The binder covers a patch of bacterial 6-carboxy-5,6,7,8-tetrahydropterin synthase where two kinds of surface meet. One is a helix bearing leucine and methionine side chains. The other is a stretch of strands and loops, with histidines, glycines and exposed backbone.

Target sequence: METQTPITITKEYRWEMGHRLAAHAGHCRNLHGHSYRAVVALTGHAGENGMVLDFAEVTEAVRPIIDSLDHATMLQDSDEPLTGMLCSLGLKVVSVPFTPTTEELCRWMLGEIAGGLKARGAAGTLALTIHETSTSTVTMSQRL

Starting minibinder, 93 residues: GEKLPKFSAEEQEAFEIFVDAALSALDSEYDDGNFRFLAEQLWKALVRLLEAAEASDGDDNFDGISEEYLRALLDIIEEAMEKNGYDDFERLQ

Computed backbone of the complex, before any changes:
Amino acid sequence: METQTPITITKEYRWEMGHRLAAHAGHCRNLHGHSYRAVVALTGHAGENGMVLDFAEVTEAVRPIIDSLDHATMLQDSDEPLTGMLCSLGLKVVSVPFTPTTEELCRWMLGEIAGGLKARGAAGTLALTIHETSTSTVTMSQRL
Amino acid sequence: GEKLPKFSAEEQEAFEIFVDAALSALDSEYDDGNFRFLAEQLWKALVRLLEAAEASDGDDNFDGISEEYLRALLDIIEEAMEKNGYDDFERLQ
């Protein structure tokens, strides 16, 4: 049979990260921490070697992104003086130009992971699911 | 290292928000990592502030925040982390 059924491979990654939503109404509260879990799903066709992509290659594309976030507090780049205060105390901060919601985090991570996978020859559909809690998730996908 | 600067009024408010977030997580109905993350971050901050206080003679970087207050917070956080069985127990020693 010349047409192959697509195969989905998955890898899971975890990290600890805090965030808060910078509020325009002067709300300077609600710093939260989560034990995040990301599920990276790549759907494509097995090549002549029998793989969609080597799991090690998936991890090489994803791990640097996870490491950049792990044990950090993600804050919008306008969120001062909180950013400066945390940094002065030796805490890790990741500044971003977007509101650090799980939706925007997922959007950003999807783009970064897609770039890394494309550079490694991946083709097909990438889906990223971020679990903010055991009951709350965000999923986004894109073609590679 | 470099000594910590004096906290401005805005920085003291940000520190209080951080402390309040961590202490409020003690009553969380939900263990989704919130207390663990915030407690660990506050613990690291308190250790740094107390180390800076020990290194400083005549420095006013604690004008709005007493050393006794910082030690009390550290005790509270460490006890709560131990009570909740977090993996960072040895780091608190």

The binder meets this patch mainly through its first two helices. All structures and effects described here are predictions from a structural model, and none has been verified by experiment. Each variant is made from, and compared with, the parent sequence, meaning the best design so far.

Problem: Phe37, in the binder's second helix, lies against target Glu16, Met17, Gly18, Gly33, His71 and Ala72. What is the binding verdict on Phe37 to Leu?

Solution: Unfavorable, with much weaker predicted binding, so Phe37 stays. The model cannot place the variant reliably. The target's glycines probably leave a flat floor that suits an aromatic ring better than a branched side chain.

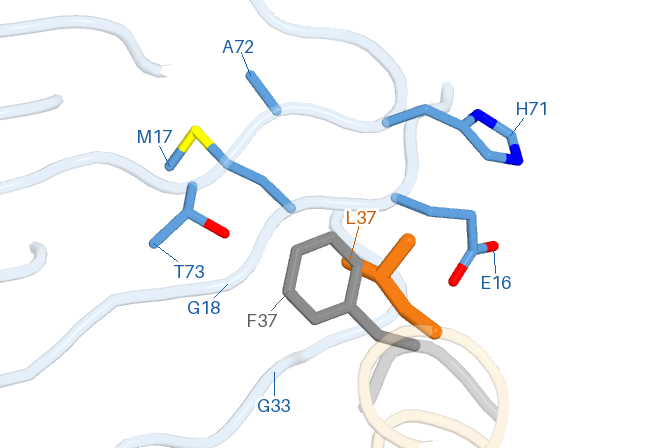
Phe37 to Leu, with the old side chain in gray, the new in orange, and target residues including Met17, Gly18 and Gly33 in blue. The close-ups each come from a single predicted structure, whose polar contacts are dashed; the text counts only contacts that most of the models share.

Problem: Phe18, in the binder's first helix, nestles among target Leu31, Met85, Leu86 and Leu91. Would Phe18 to Ser tighten or loosen the grip?

Solution: Loosen it greatly, the model predicts, and the parent sequence is kept. No dependable bound arrangement emerges. Small, polar serine likely leaves this hydrophobic hollow unfilled.

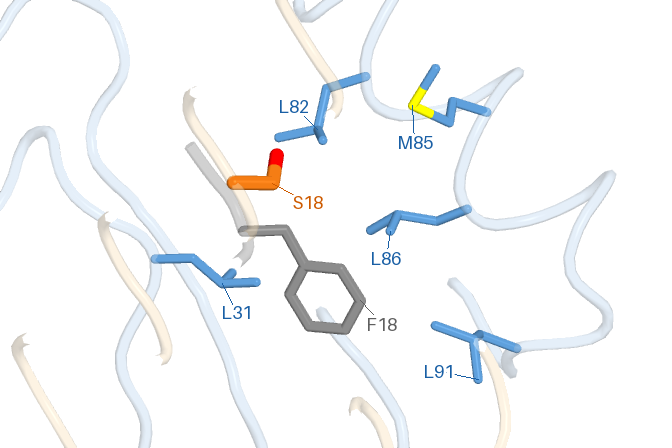
Phe18 to Ser among target Leu31, Met85, Leu86 and Leu91.

Problem: Binder Phe37 covers the target strands around Gly18 and Gly33. Does Phe37 to Val cost us anything in binding?

Solution: Yes, much of the predicted binding is lost, and the replacement is dropped. The binder's position becomes uncertain. Valine is shorter than leucine and less suited to a helix, so it probably cannot cover what the ring does.

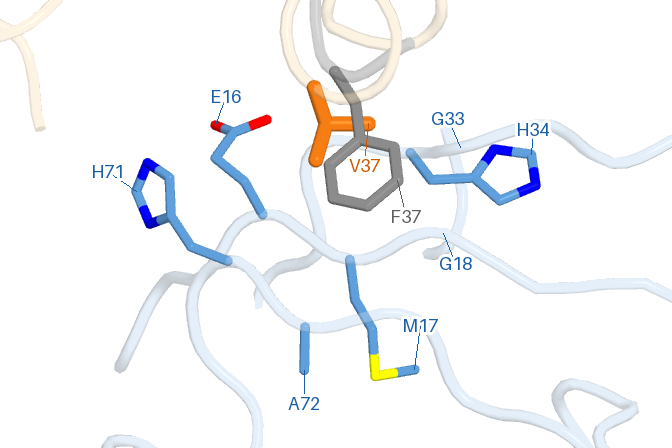
Phe37 to Val over target Met17, Gly18, Gly33 and Ala72.

Problem: Phe15, in the binder's first helix, rests on Met85 and Leu89 of the target helix. What is the verdict on Phe15 to Glu?

Solution: Unfavorable, with far weaker modelled binding, so Phe15 remains. There is no trustworthy complex to inspect, but burying a charge against two hydrophobic side chains is likely to be costly.

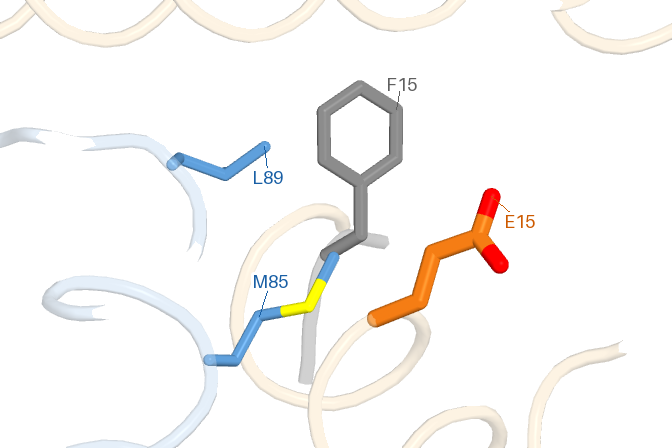
Phe15 to Glu beside target Met85 and Leu89.

Problem: Binder Phe37 sits on the target strands, and Glu40, a helical turn away, grazes target His71. Would Phe37 to Val with Glu40 to Ser tighten or loosen the grip?

Solution: Loosen it, by prediction, and neither replacement is kept. The drop is smaller than with Val37 alone, so Ser40 may offset some of the harm. Without a reliable placement, contacts cannot say how.

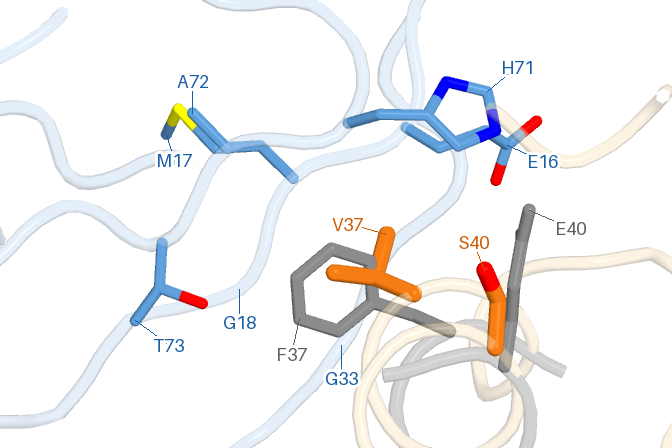
Phe37 to Val and Glu40 to Ser near target Gly18, Gly33 and His71.

Problem: Gln41, in the binder's second helix, leans on target Leu91. Does Gln41 to Met cost any binding?

Solution: Yes, the computed loss is large, so Gln41 stays. The model finds no convincing fit. Although methionine looks suited to a leucine neighbor, target His71 and Thr73 are also nearby, and this border may need a polar amide.

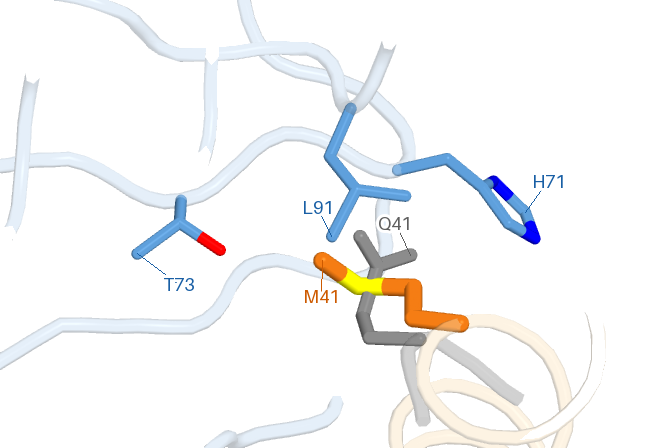
Gln41 to Met with target His71, Thr73 and Leu91.

Problem: Binder Phe18 fills the hollow between target Leu31, Met85, Leu86 and Leu91, while Arg36, in the second helix, only brushes target Glu16. What is the verdict on Phe18 to Leu with Arg36 to Met?

Solution: Indifferent, with no real change in predicted binding, and the parent sequence stands. Leu18 lightly touches target Leu31 and Leu91, and Met36 has no lasting partner. Binder Ala14 gains target Met85, and binder Asn34 trades a backbone hydrogen bond with target Gly33 for packing. Unlike serine, leucine may preserve enough hydrophobic bulk, though Met36 could be compensating.

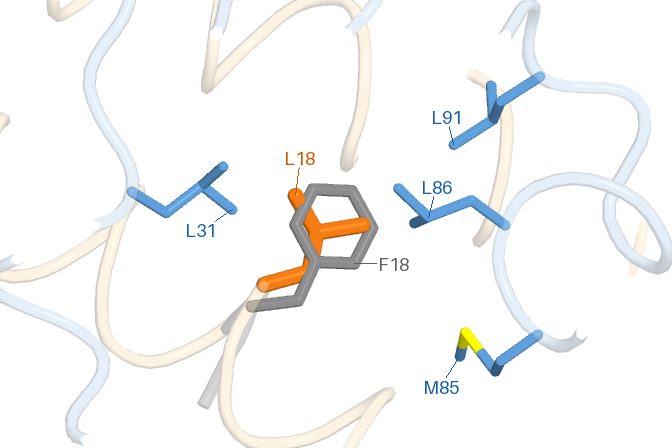
Phe18 to Leu among target Leu31, Met85, Leu86 and Leu91.

Problem: Arg48, in the binder's second helix, lies along target Leu89 and hydrogen bonds to the backbone of target Ser88. Would Arg48 to Gln tighten or loosen the grip?

Solution: The grip is expected to loosen sharply, so Arg48 is retained. The variant has no well-defined seat on the target. Glutamine may be too small to cover the end of the target helix.

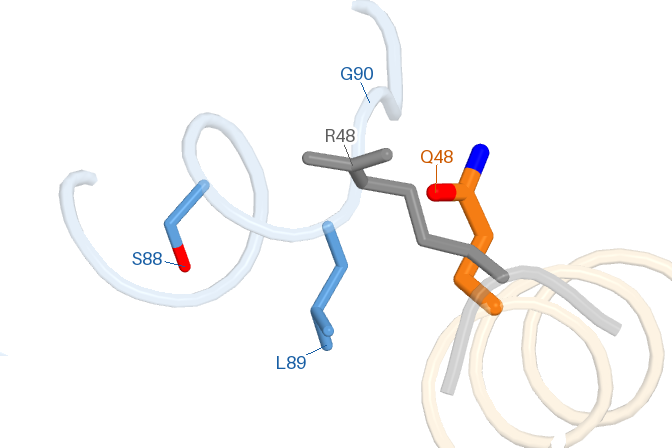
Arg48 to Gln beside target Ser88, Leu89 and Gly90.

Problem: The ring of binder Phe15 contacts target Met85 and Leu89. Does Phe15 to Tyr cost us anything?

Solution: Yes, predicted binding falls steeply, and the variant is set aside. The model cannot settle on a bound position. Tyrosine adds only a hydroxyl, which suggests that this spot lacks room or a partner for a polar group.

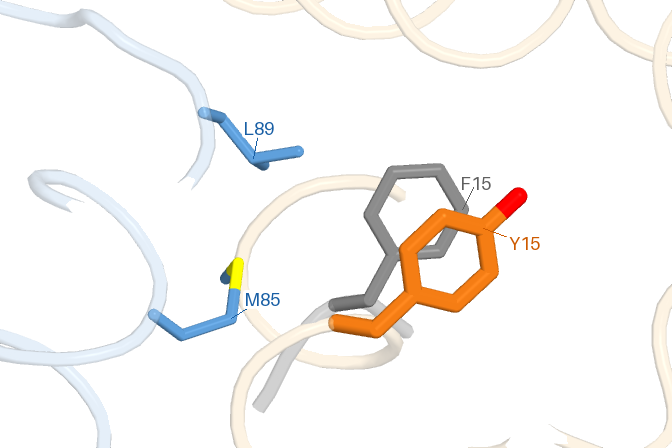
Phe15 to Tyr against target Met85 and Leu89.

Problem: Ala21, in the binder's first helix, just reaches target Leu31. What is the binding verdict on Ala21 to Asn?

Solution: Favorable, with stronger predicted binding, and Asn21 enters the parent sequence. It lightly contacts target Asn30 and Leu31. Binder Phe7 gains target Leu89 and binder Glu11 gains target Met85, while some packing on target Glu16, Leu82 and Leu86 is lost. A longer, polar side chain may suit the loop's exposed backbone, though these mixed changes give no clear explanation.

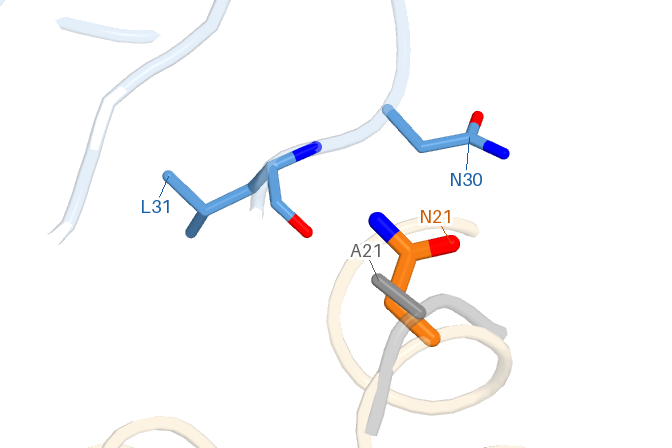
Ala21 to Asn next to target Asn30 and Leu31.

Problem: In the binder's second helix, Asp32 shares a backbone hydrogen bond with target Ser35 and touches target Thr133. Binder Asn34 rests on target His32 and hydrogen bonds to target Gly33. Would Asp32 to Glu with Asn34 to Leu tighten or loosen the grip?

Solution: Loosen it, according to the model, so the pair is dropped. Glu32 has no stable contact, and Leu34 lies against target Gly33 with a backbone hydrogen bond to target Ser35. Losing the hydrogen bonds to Gly33 is a plausible cause, but this variant alone cannot separate the replacements.

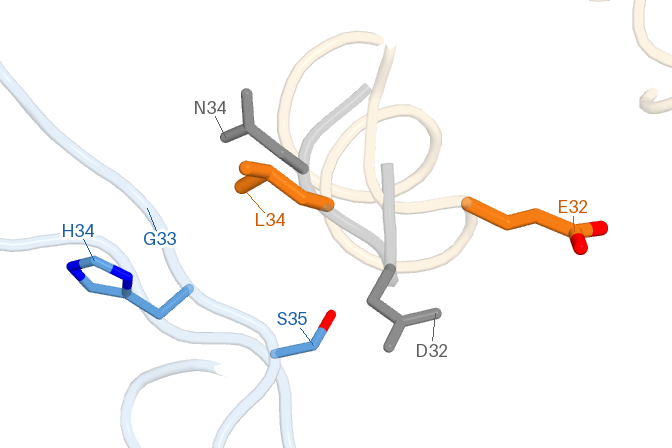
Asn34 to Leu and Asp32 to Glu near target Gly33, His34 and Ser35, with the old binder laid onto the new pose.

Problem: With Asn21 in place, binder Phe37 contacts target Met17, Gly18, Gly33, Ala72 and Thr73. Does Phe37 to Leu cost binding in this setting?

Solution: Yes, the predicted loss is again large, and Phe37 stays. Once more the binder cannot be placed with confidence. The same result in two backgrounds supports a need for the broad, flat ring.

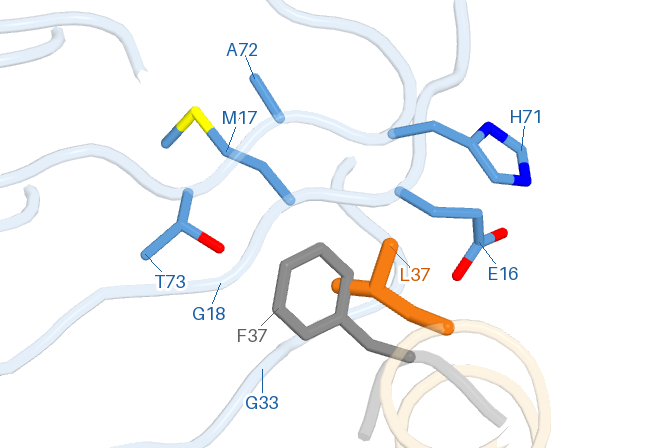
Phe37 to Leu over target Met17, Gly18, Gly33, Ala72 and Thr73.

Problem: Glu11, in the binder's first helix, touches target Met85, and binder Arg48 rests on target Leu89. What is the verdict on Glu11 to Phe with Arg48 to Leu?

Solution: Unfavorable, with weaker computed binding, and the parent sequence is unchanged. Phe11 reaches target Met85 and Leu89, but binder Phe7 loses both, and Leu48 only skims Leu89. Despite added contacts from binder Ala14 and Phe18, the new ring may merely displace an existing one while position 48 covers less. Either replacement could be responsible.

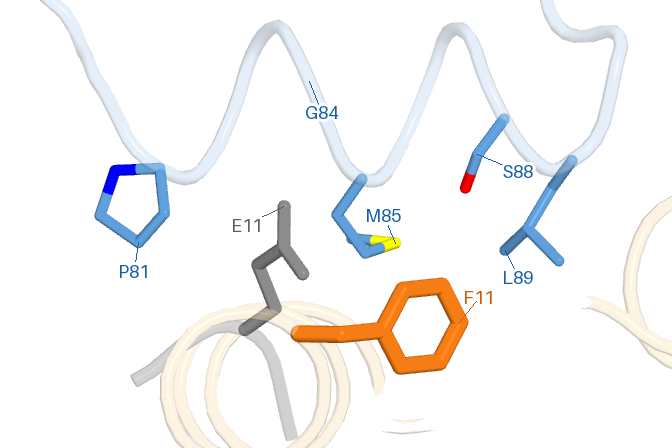
Glu11 to Phe facing target Pro81, Met85 and Leu89.

Problem: Binder Glu11 lies against target Met85, and binder Asn21 brushes target Asn30 and Leu31. Would Glu11 to Asp with Asn21 to Ser tighten or loosen the grip?

Solution: The modelled grip loosens, so neither is carried forward. Asp11 makes only glancing contact with target Pro81 and Met85, while Ser21 packs against target Leu31 and hydrogen bonds to its backbone. Binder Ala14 gains contacts on and beside the target helix, and binder Phe37 loses target Thr73. The shorter reach of the new side chains may outweigh the hydrogen bond, but their effects are not separated.

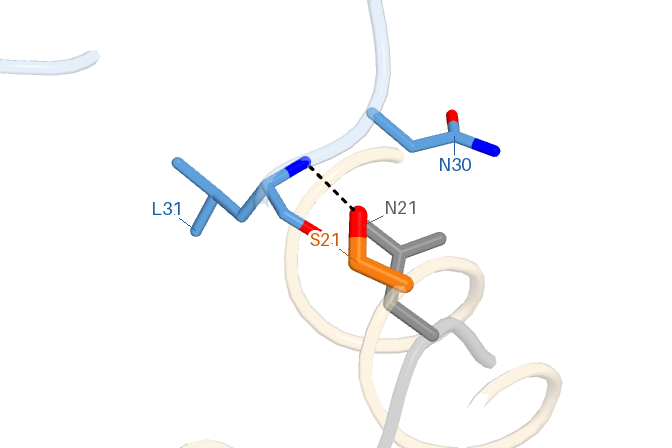
Asn21 to Ser beside target Asn30 and Leu31.

Problem: Binder Asp32 pairs its backbone with that of target Ser35 and touches target Thr133. Does Asp32 to Glu alone cost us anything?

Solution: No, it gains predicted binding, and Glu32 joins the parent sequence. The contacts do not explain this, since Glu32 has no persistent target partner and binder Phe18 loses target Leu91. Glutamate favors helices more than aspartate does and may steady the binder. The result also points to Leu34 as the likely liability in the earlier pair.

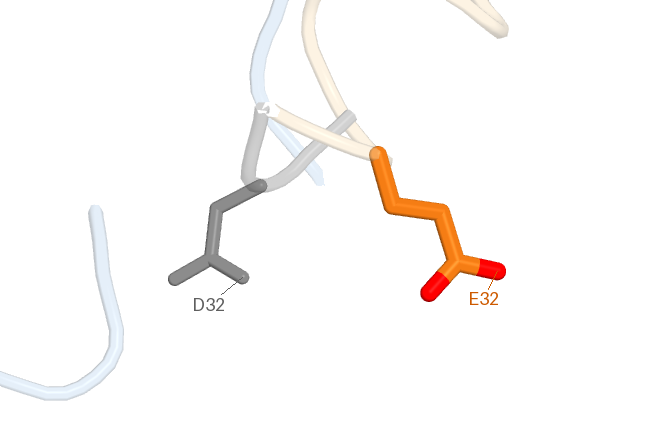
Asp32 to Glu, with the old binder laid onto the new pose and no target residue close enough to draw.

Problem: Glu10, in the binder's first helix, touches target Pro81, and binder Arg48 covers target Leu89. What is the verdict on Glu10 to Leu with Arg48 to Tyr?

Solution: Indifferent, as predicted binding is about the same, and the pair is not adopted. Both new side chains keep the old partners. Binder Gln41 gains a hydrogen bond to the backbone of target His71, while binder Asn21 loses one that it makes to target Leu31 in the current parent sequence. Tyrosine may be large enough to stand in for arginine, at least alongside Leu10.

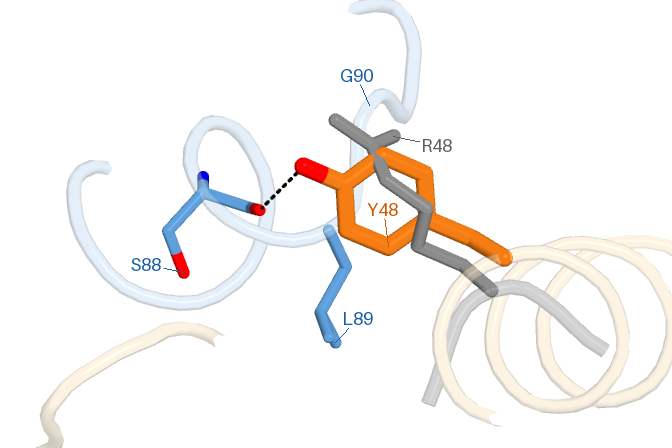
Arg48 to Tyr near target Ser88, Leu89 and Gly90.

Problem: Ile17, in the binder's first helix, now has no regular target contact, and Leu38, in the second, rests on target Leu31. Would Ile17 to Phe with Leu38 to Met tighten or loosen the grip?

Solution: Tighten it, the model predicts, and both enter the parent sequence. Phe17 reaches target Arg20, and Met38 spans target Leu31 and His32. Binder Ala14 gains target Pro81 and Met85, binder Phe18 regains target Leu86, and binder Glu10 leaves Pro81. A ring can lie flat against arginine, and flexible methionine can follow an uneven surface, so either or both may help.

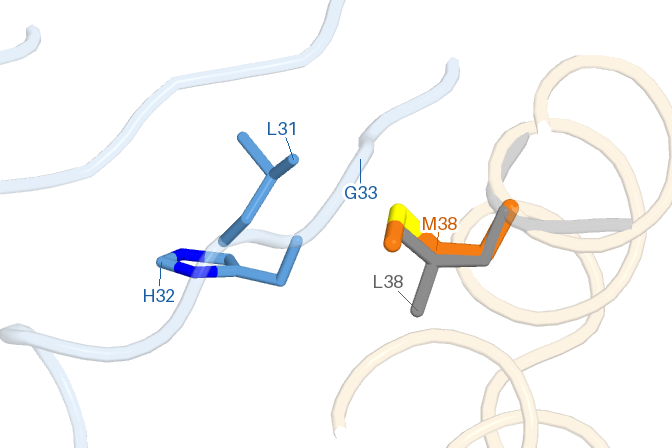
Leu38 to Met against target Leu31, His32 and Gly33.

Problem: Binder Glu11 now only grazes target Pro81 and Met85. Does Glu11 to Gln cost any binding?

Solution: No cost is predicted, but no real gain either, so Glu11 stays. Gln11 settles against target Met85, and binder Glu10 regains target Pro81. The side chains are similar in length, which suggests that charge matters little here.

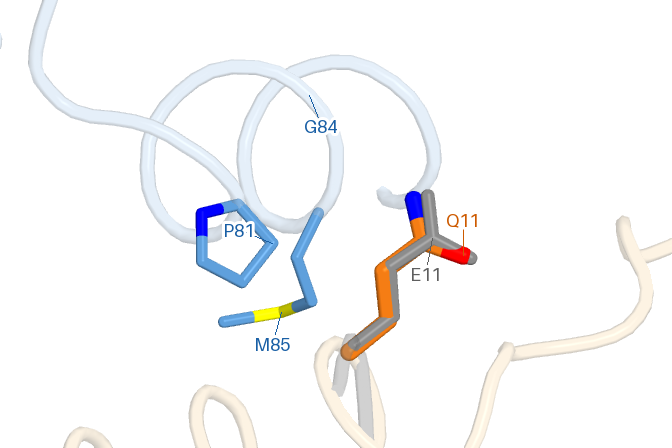
Glu11 to Gln near target Pro81, Gly84 and Met85.

The best design overall carries Ile17 to Phe, Ala21 to Asn, Asp32 to Glu and Leu38 to Met. It is predicted to bind far better than the starting design, and its interface is modelled with confidence.

Final sequence: GEKLPKFSAEEQEAFEFFVDNALSALDSEYDEGNFRFMAEQLWKALVRLLEAAEASDGDDNFDGISEEYLRALLDIIEEAMEKNGYDDFERLQ

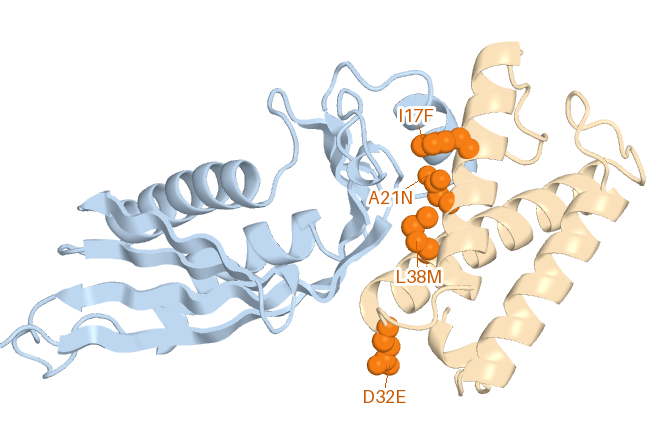
The whole final complex, with the target in pale blue, the binder in pale orange and the side chains that differ from the start as orange spheres.

On the target's strands and the adjoining loops, the predictions favor a flat ring with polar neighbors. Binder Phe37 covers target Gly18 and Gly33, while binder Asn34 and Asn21 hydrogen bond to the backbone of target Gly33 and Leu31, respectively. Binder Phe17 and Met38, favored as a pair, extend the packing to target Arg20 and His32. Glutamate is preferred to aspartate at binder position 32, even without a steady contact.

Around target Met85, Leu86, Leu89 and Leu91, the predictions favor hydrophobic cover from binder Phe15 and a bulky nonpolar residue at position 18, with Phe7 and Ala14 alongside. At the rim they favor binder Gln41 and a large side chain at position 48, arginine or possibly tyrosine. They disfavor leucine or valine at binder position 37, polar groups at 15 or 18, methionine at 41, glutamine at 48 and probably leucine at 34.